CutA, the divalent-cation tolerance protein, is the target of this 94-residue helical minibinder. The site spans helices, strands and loops, and presents many lysines and arginines alongside some aromatic and aliphatic surface.

Target sequence: MILIYITCKNREEAKKIALALIKERLVACCNIFPIESISWWRGKIVKSREAVLIAKTLKKNFKKVEKEVKRLHGYTTPCILEIPISQASQDFFNWLEKEIK

Starting binder: GPNQREVPEKEEEPYEGLSDAELEALIEQKQDEQEAVEDQIDPLEMQVMALERAGPSGANQAAIAALEAEMAPLRAQVDELHNQIDALHAVLVQ

The two are predicted to dock like this:
């Protein structure tokens, strides 16, 4: 299994994307939490508030999730990262496989 | 005289002439406002989810529709606050 780490402009965007992914059965579940982001932008350090969406799914669905996130996302270049999971508890993994197309 | 405006009150050009510190303070204020509106949306969404779990009935569908109508202006407010924050960030980094 994998996690997909997605940064969103706010919690409303994260929820919109999460609901779409769940309804399409592309992911088994999503976690959403607020973050502070600090980065360089045009020679200045910018601090902003964003939200992270973590989607739990199978490796085979990464490209489908990426496509759907890009369709819904307000950023031109959204952060969409795969995090491979080396182990998951068996009962959780079995449940996850059953929820995904 | 009766000055009935169809268009809501517009803010003046609030970003003109602001220092970096003033822009950063205004960004923080707008971010706090956005989070407060998101916090108002959360319980309404939880009520929609509970009604969806209870199953499809005419009463449940009407209640969901009313909750969605209540959330629509709040969601529009979140979008507007985000646009203002983006504009402030763009001015800050010029």
């Amino acid at each position: 299994m994998i996690l997909i780490y997605i940064t969103c402009k706010n919690r409303e965007e994260a929820k919109k994307i999460a609901l779409a992914l769940i309804k399409e059965r592309l992911v088994a579940c999503c976690n959403i939490f607020p973050i502070e982001s600090i980065s360089w932008w045009r020679g200045k350090i910018v601090k902003s508030r964003e939200a992270v969406l973590i989607a739990k799914t199978l490796k085979k669905n990464f490209k489908k999730v990426e496509k759907e996130v890009k369709r819904l996302h307000g950023y031109t270049t959204p952060c969409i990262l795969e995090i491979p999971i080396s182990q998951a508890s068996q009962d959780f993994f079995n449940w996850l496989e059953k929820e995904i197309k | 005289g009766p000055n009935q405006r169809e268009v809501p009150e517009k803010e003046e050009e609030p970003y003109e002439g602001l220092s970096d510190a003033e822009l950063e303070a205004l960004i923080e204020q707008k971010q706090d406002e956005q989070e407060a509106v998101e916090d108002q949306i959360d319980p309404l969404e939880m009520q929609v989810m509970a009604l969806e779990r209870a199953g499809p009935s005419g009463a449940n569908q009407a209640a969901i529709a009313a909750l969605e109508a209540e959330m629509a202006p709040l969601r529009a407010q979140v979008d507007e606050l985000h646009n203002q924050i983006d504009a402030l960030h763009a001015v800050l980094v010029q």

The binder's second helix lays a row of acidic side chains against target R11, K15 and R49, while its third helix runs past target K9 toward W41 and V46. Each mutant is compared with the parent sequence, the best design up to that point. All structures and binding effects here are computed estimates, and none has been tested experimentally.

## E70Q

Problem: What happens when E70Q removes a negative charge from the binder's third helix?

Solution: Computed binding is essentially unchanged, and the parent sequence stays. Neither side chain makes a lasting contact with CutA, which probably explains the indifference. Binder Q34 stops resting against target N10, at no evident cost.

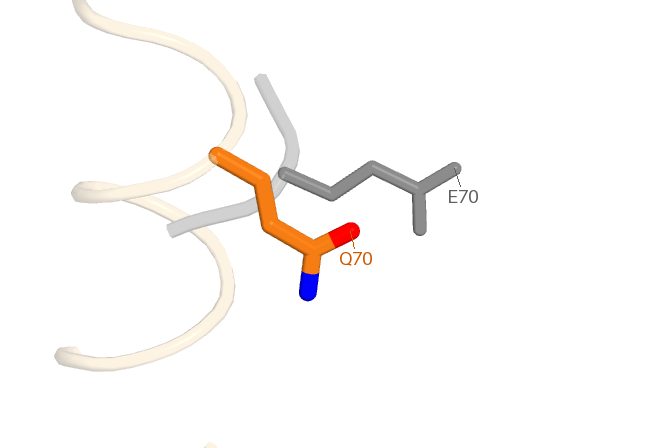
E70Q, with the old side chain in gray and the new in orange; target residues, blue in the close-ups, are too distant to appear here. Throughout, dashed lines are the polar contacts of just the one model drawn; some don't hold up in repeat predictions, and the text doesn't count them.

## R75K

Problem: Can lysine stand in for arginine on the third helix, as in R75K?

Solution: The mutant scores level with the parent sequence and is not kept. Binder R75 forms a salt bridge with target E12, which lysine only grazes. The bridge may matter little, or a new backbone hydrogen bond between binder E35 and target R11 may offset its loss.

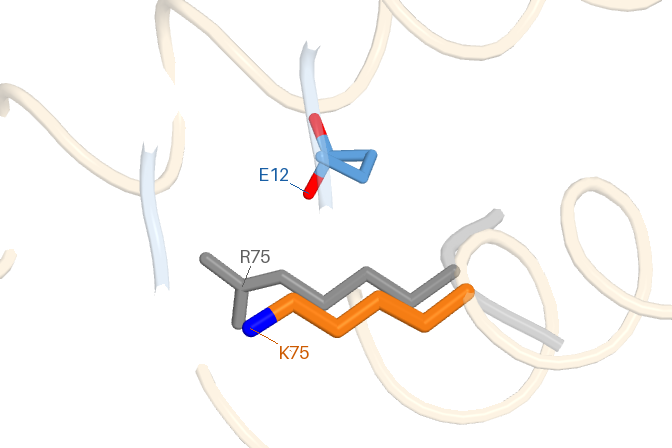
R75K beside target E12.

## Q31N

Problem: Q31N shortens an amide side chain on the second helix by one carbon. Does the length matter?

Solution: Q31N is favored by the calculation and joins the parent sequence. Glutamine both lies against target R49 and hydrogen-bonds to it, whereas asparagine keeps only the packing. The shorter side chain may be easier to accommodate, but the contacts alone do not explain the gain.

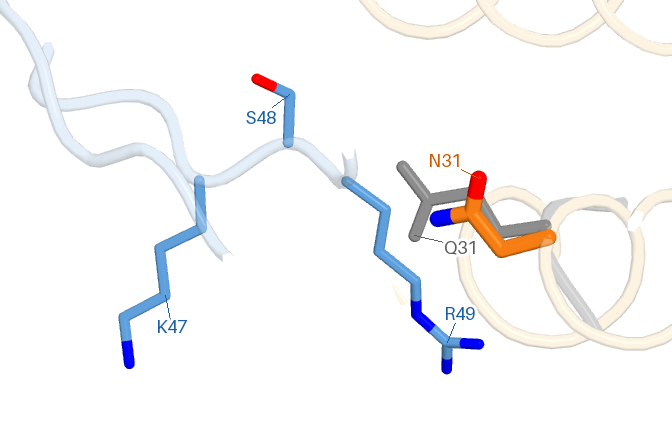
Q31N with target K47, S48 and R49.

## I27Q

Problem: How does the second helix respond when I27Q makes a hydrophobic position polar?

Solution: Computed binding goes down, so isoleucine stays. It has no persistent target contact, and glutamine merely brushes target K47. Elsewhere, binder D20 loses its salt bridge to target K44, binder H89 leaves target S48, and binder V93 shifts from target R42 to V46. The cost may therefore be indirect, through how the helices sit.

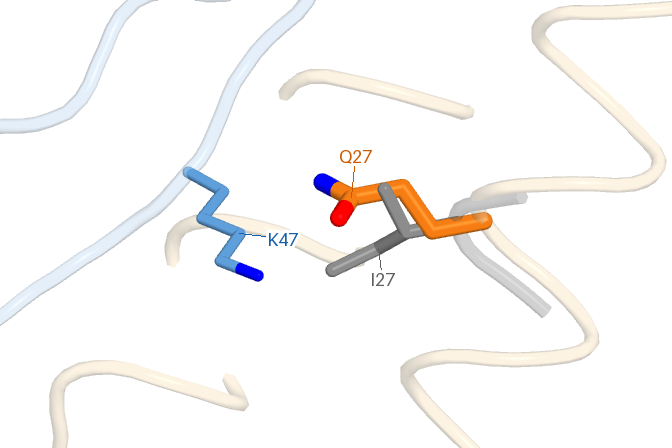
I27Q near target K47.

## E38Q

Problem: Binder E38, on the second helix, lies near both positive R11 and negative E12 of the target. What does neutralizing it with E38Q do?

Solution: This mutant scores far below the parent sequence. Glutamate forms a salt bridge with target R11, packs against R11 and E12, and hydrogen-bonds to both their backbones. Glutamine retains only the packing and backbone bond with R11. Binder E35 also switches its bridge from target R49 to R11, and binder D20 loses target K44. The carboxylate's interactions appear to outweigh any repulsion from target E12.

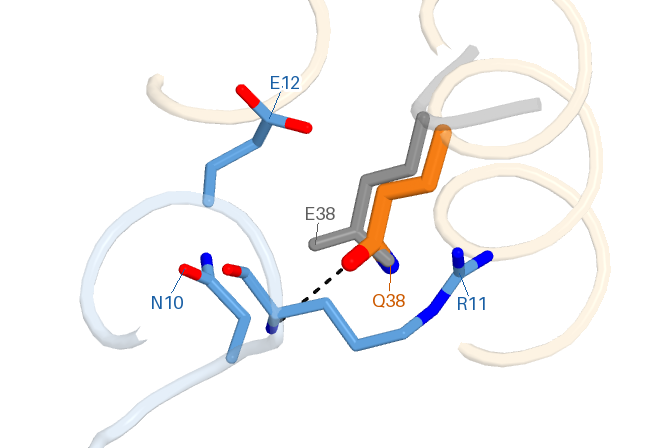
E38Q with target N10, R11 and E12.

## P43A

Problem: Proline often strains a helix. What follows when P43A replaces one in the second helix?

Solution: The calculation is indifferent, and proline remains. Neither residue holds a contact with CutA. A backbone hydrogen bond appears between binder E35 and target R11, without a clear benefit.

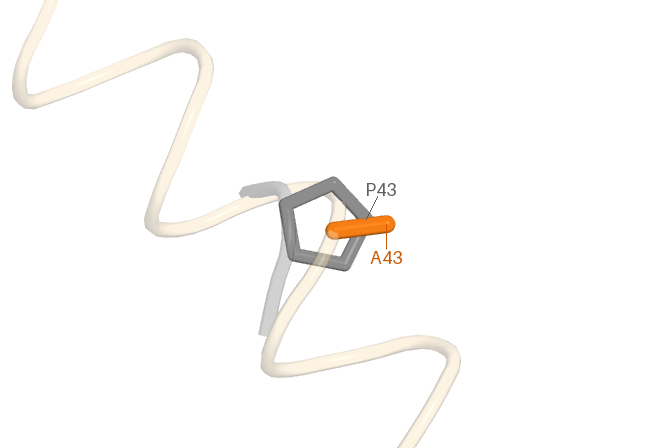
P43A, with no target residue close enough to show.

## H89S

Problem: What is the effect of H89S, which puts a small polar residue near the end of the third helix?

Solution: H89S is strongly disfavored by the calculation and is dropped. The histidine ring rests on target strand residues V46 and S48, while serine makes no stable contact. The bridge from binder D20 to target K44 also disappears. Serine is probably too short to cover this surface.

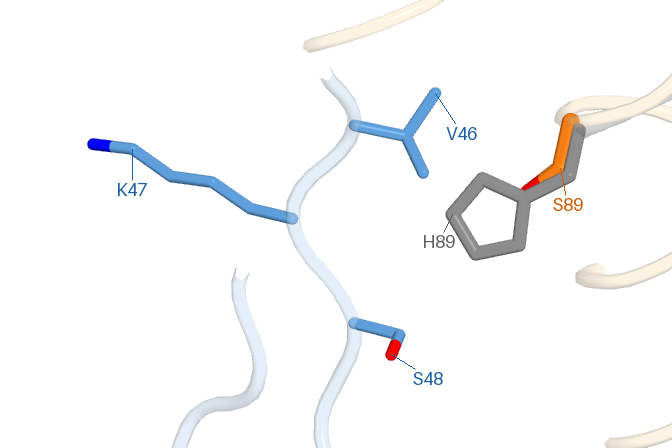
H89S opposite target V46, K47 and S48.

## D79L

Problem: D79L exchanges an acid on the third helix for a hydrophobic residue of similar shape. How does it fare?

Solution: The mutant is much less likely to bind, by the model, so aspartate stays. In the parent sequence, D79 forms a salt bridge with target K9. Leucine cannot pair with that charge and scarcely reaches the lysine. Losing this bridge, along with the one from binder D20 to target K44, plausibly accounts for the drop.

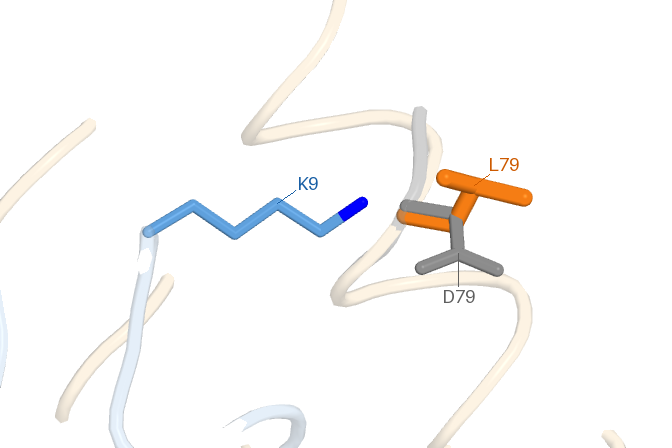
D79L beside target K9.

## H82Q

Problem: What changes when H82Q swaps a ring on the third helix for a flexible amide?

Solution: Computed binding goes up, and H82Q is carried forward with Q31N. Glutamine preserves histidine's packing against target K9 and adds a hydrogen bond to target N10, while binder Q34 gives up its own bond to N10. Binder E38 also eases away from the like-charged target E12. Either the new bond or reduced repulsion could contribute.

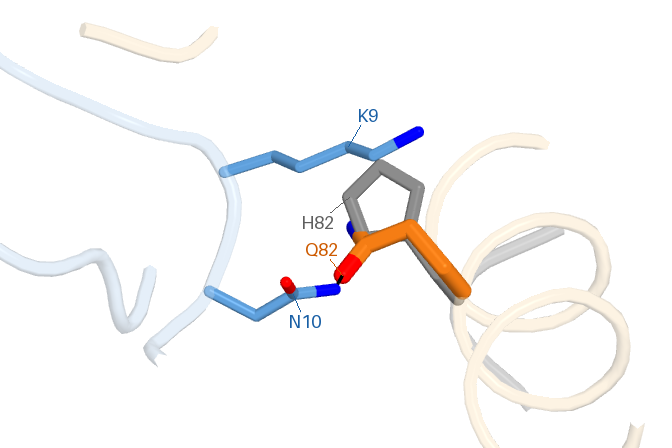
H82Q with target K9 and N10.

## I27Q with Q82 present

Problem: Does I27Q behave differently now that the parent sequence carries H82Q?

Solution: It is again computed to be unfavorable and is left out. Glutamine only skims target K47, where isoleucine has no regular contact. Binder H89 again loses target S48, binder V93 gains target V46, and this time binder N3 leaves target W41. No loss of the binder's D20 bridge accompanies this drop, so that bridge is unlikely to be the whole explanation.

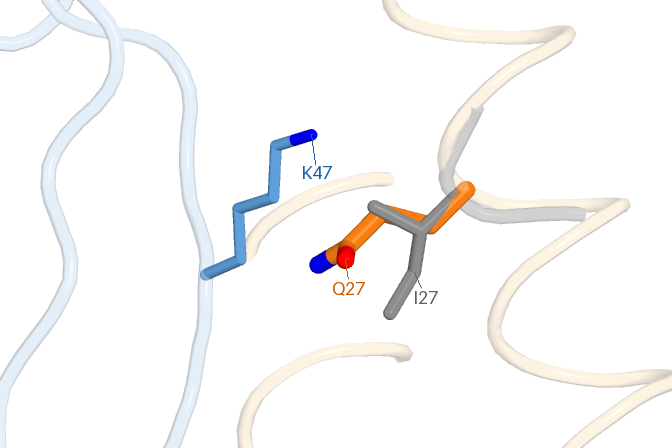
I27Q in the binder carrying Q82, near target K47.

## P43A with Q82 present

Problem: How does P43A fare in the updated parent sequence?

Solution: Computed binding again holds steady, and the mutation is not adopted. Position 43 stays off the interface. Binder E35 gains a backbone hydrogen bond with target R11 and packing against R49, while binder Q34 loses its packing against target N10.

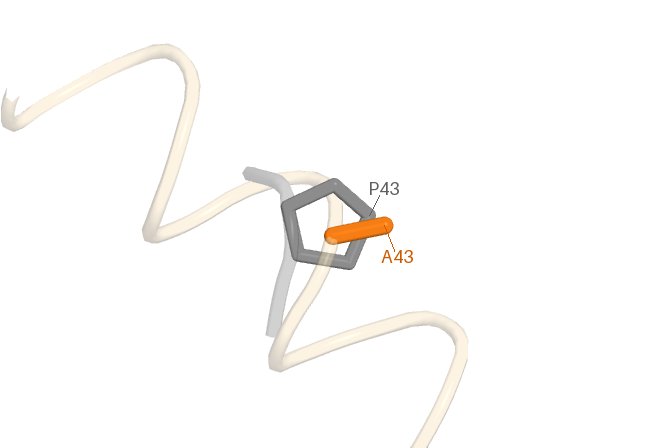
P43A in the binder carrying Q82, with no target residue in range.

## E6D

Problem: What does E6D, a shorter acid in the binder's N-terminal loop, do?

Solution: It scores about the same as the parent sequence, which is retained. Glutamate hardly meets target T76, whereas aspartate hydrogen-bonds to both its side chain and its backbone. However, binder Q4 loses its backbone bond to that threonine and binder N3 leaves target W41, so the loop seems to trade one attachment for another.

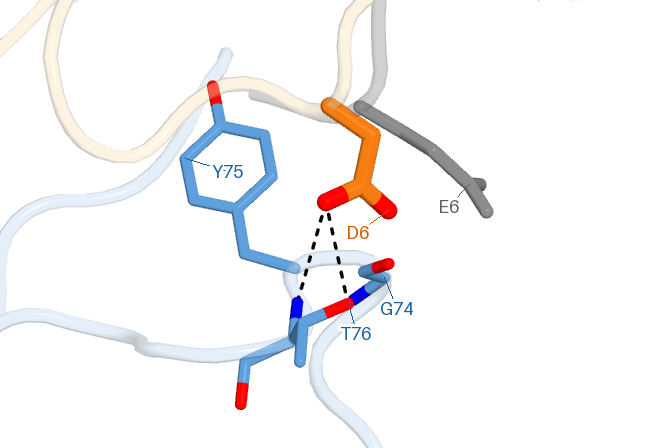
E6D with target G74, Y75 and T76.

## N31E

Problem: N31E places a negative charge next to target R49. How does the model respond?

Solution: Predicted binding barely moves, and asparagine stays. Glutamate keeps the packing against R49 and adds both a salt bridge and a hydrogen bond to its backbone. Binder E28, D32 and E35 already pair with this arginine, so another acid may have little to offer.

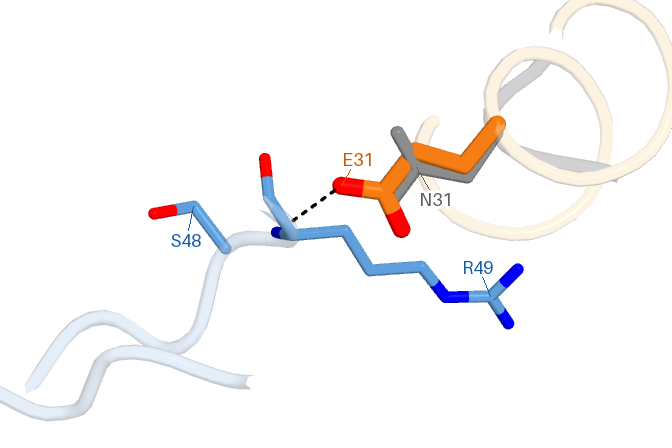
N31E with target S48 and R49.

## G1Q

Problem: Does it matter if G1Q gives the binder's first residue a side chain?

Solution: The mutation is computed to be neutral and is not kept. Glycine's backbone hydrogen bond to target E50 disappears, and glutamine finds no lasting partner. Binder P2 and N3 also leave target W41, and binder Q4 leaves target Y75, suggesting that these loop contacts contribute little.

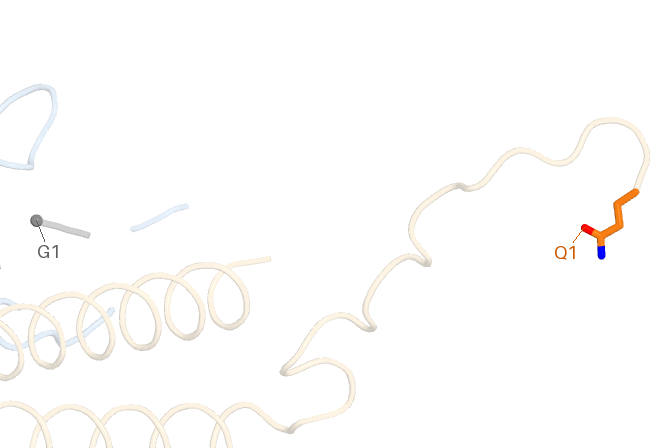
G1Q, with the old binder overlaid on the new pose and no target residue near enough to draw.

## Q82K

Problem: What happens when Q82K puts a positive charge on the third helix?

Solution: Computed binding falls sharply, and glutamine is retained. Q82 lies against target K9 and hydrogen-bonds to N10, but with lysine the model finds no reliable arrangement of the complex. Repulsion from target K9 is a reasonable guess, though there are no trustworthy new contacts to check it against.

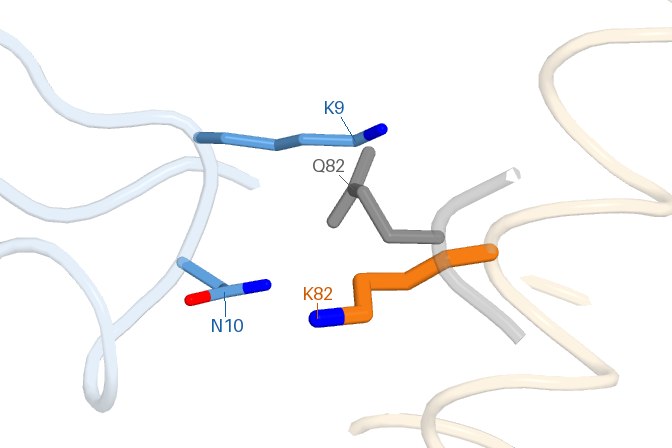
Q82K with target K9 and N10.

## E35I

Problem: Can a branched hydrophobic residue replace an acid on the second helix, as in E35I?

Solution: The mutant scores below the parent sequence and is set aside. Isoleucine lies against target R49 but cannot reproduce glutamate's salt bridge. Charge pairing seems more valuable here than nonpolar contact.

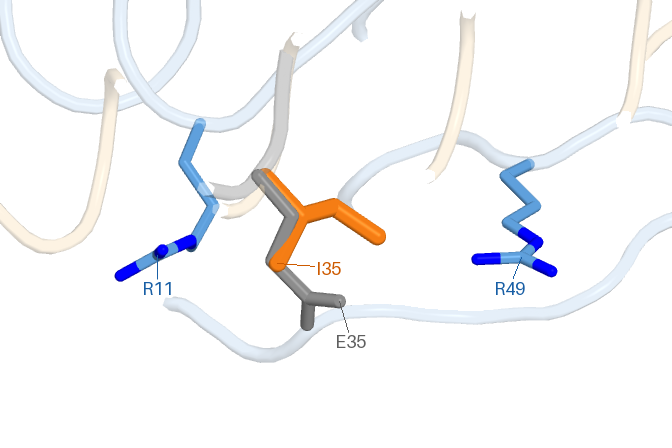
E35I with target R11 and R49.

## E12M

Problem: The binder has its own E12, in its first helix. What comes of changing it with E12M?

Solution: E12M is computed to be favorable and enters the parent sequence. Neither side chain has a sustained contact with CutA, but the N-terminal loop rearranges. Binder N3 leaves target W41, forms backbone-to-backbone hydrogen bonds with target T76 and T77, and nestles against T77. Binder Q4 loses its backbone pairing with target T76, and binder R5 leaves target Y75. The new loop placement may explain the gain, although how methionine brings it about is unclear.

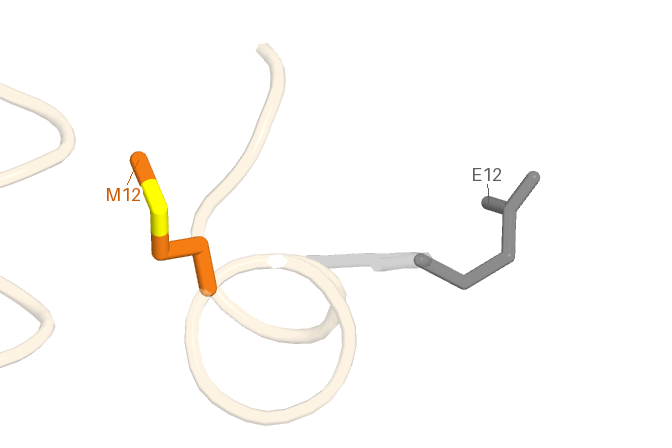
Binder E12M, with the old binder overlaid on the new pose and no target residue near enough to draw.

## H89M

Problem: How does H89M, with its long nonpolar side chain, suit the end of the third helix?

Solution: It scores on a par with the parent sequence, so histidine stays. In this parent sequence H89 rests against target W41 and S48, while methionine covers W41 and V46. Together with H89S, this suggests that the position needs enough bulk to reach the strands, with or without a ring.

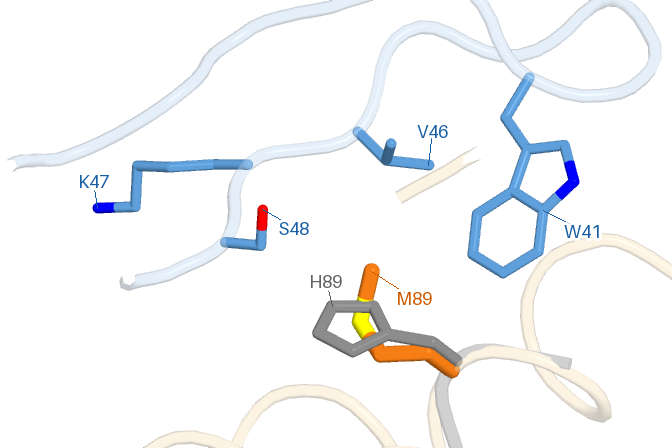
H89M with target W41, V46, K47 and S48.

## What CutA wants from a binder

The best design combines Q31N, H82Q and E12M. It scores far above the starting binder, and its interface is predicted with confidence.

Final binder: GPNQREVPEKEMEPYEGLSDAELEALIEQKNDEQEAVEDQIDPLEMQVMALERAGPSGANQAAIAALEAEMAPLRAQVDELQNQIDALHAVLVQ

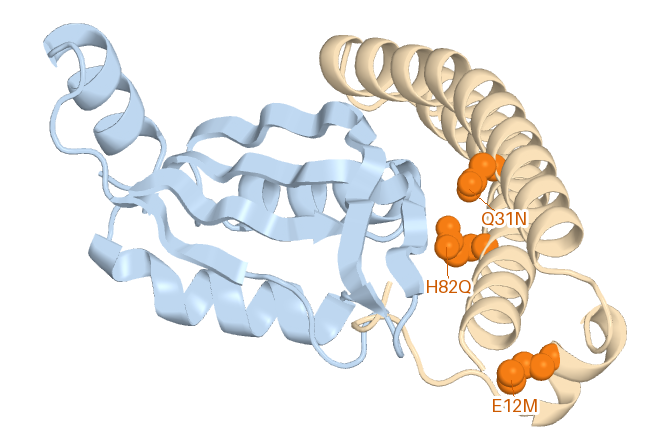
The final complex, with CutA in pale blue, the binder in pale orange, and the side chains changed by E12M, Q31N and H82Q as orange spheres.

The predictions favor an acidic face against CutA's basic residues. Binder E28, D32 and E35 pair with target R49, binder E38, D39 and D42 with target R11, binder D42 and E45 with target K15, and binder D20 with target K44. The evidence for keeping an acid is strongest at binder E38 and at D79, near target K9, followed by binder E35. At binder position 31, a short amide is preferred to glutamine, and an extra acid adds no clear benefit.

On the binder's third helix, the model favors a neutral glutamine at 82 that can hydrogen-bond to target N10, and a side chain as large as histidine or methionine at 89. Away from direct contact, it prefers isoleucine to glutamine at 27 and methionine to glutamate at 12.

The changes to avoid, by these predictions, are removing the charge at binder positions 35, 38 or 79, placing lysine at 82, and shrinking 89 to serine.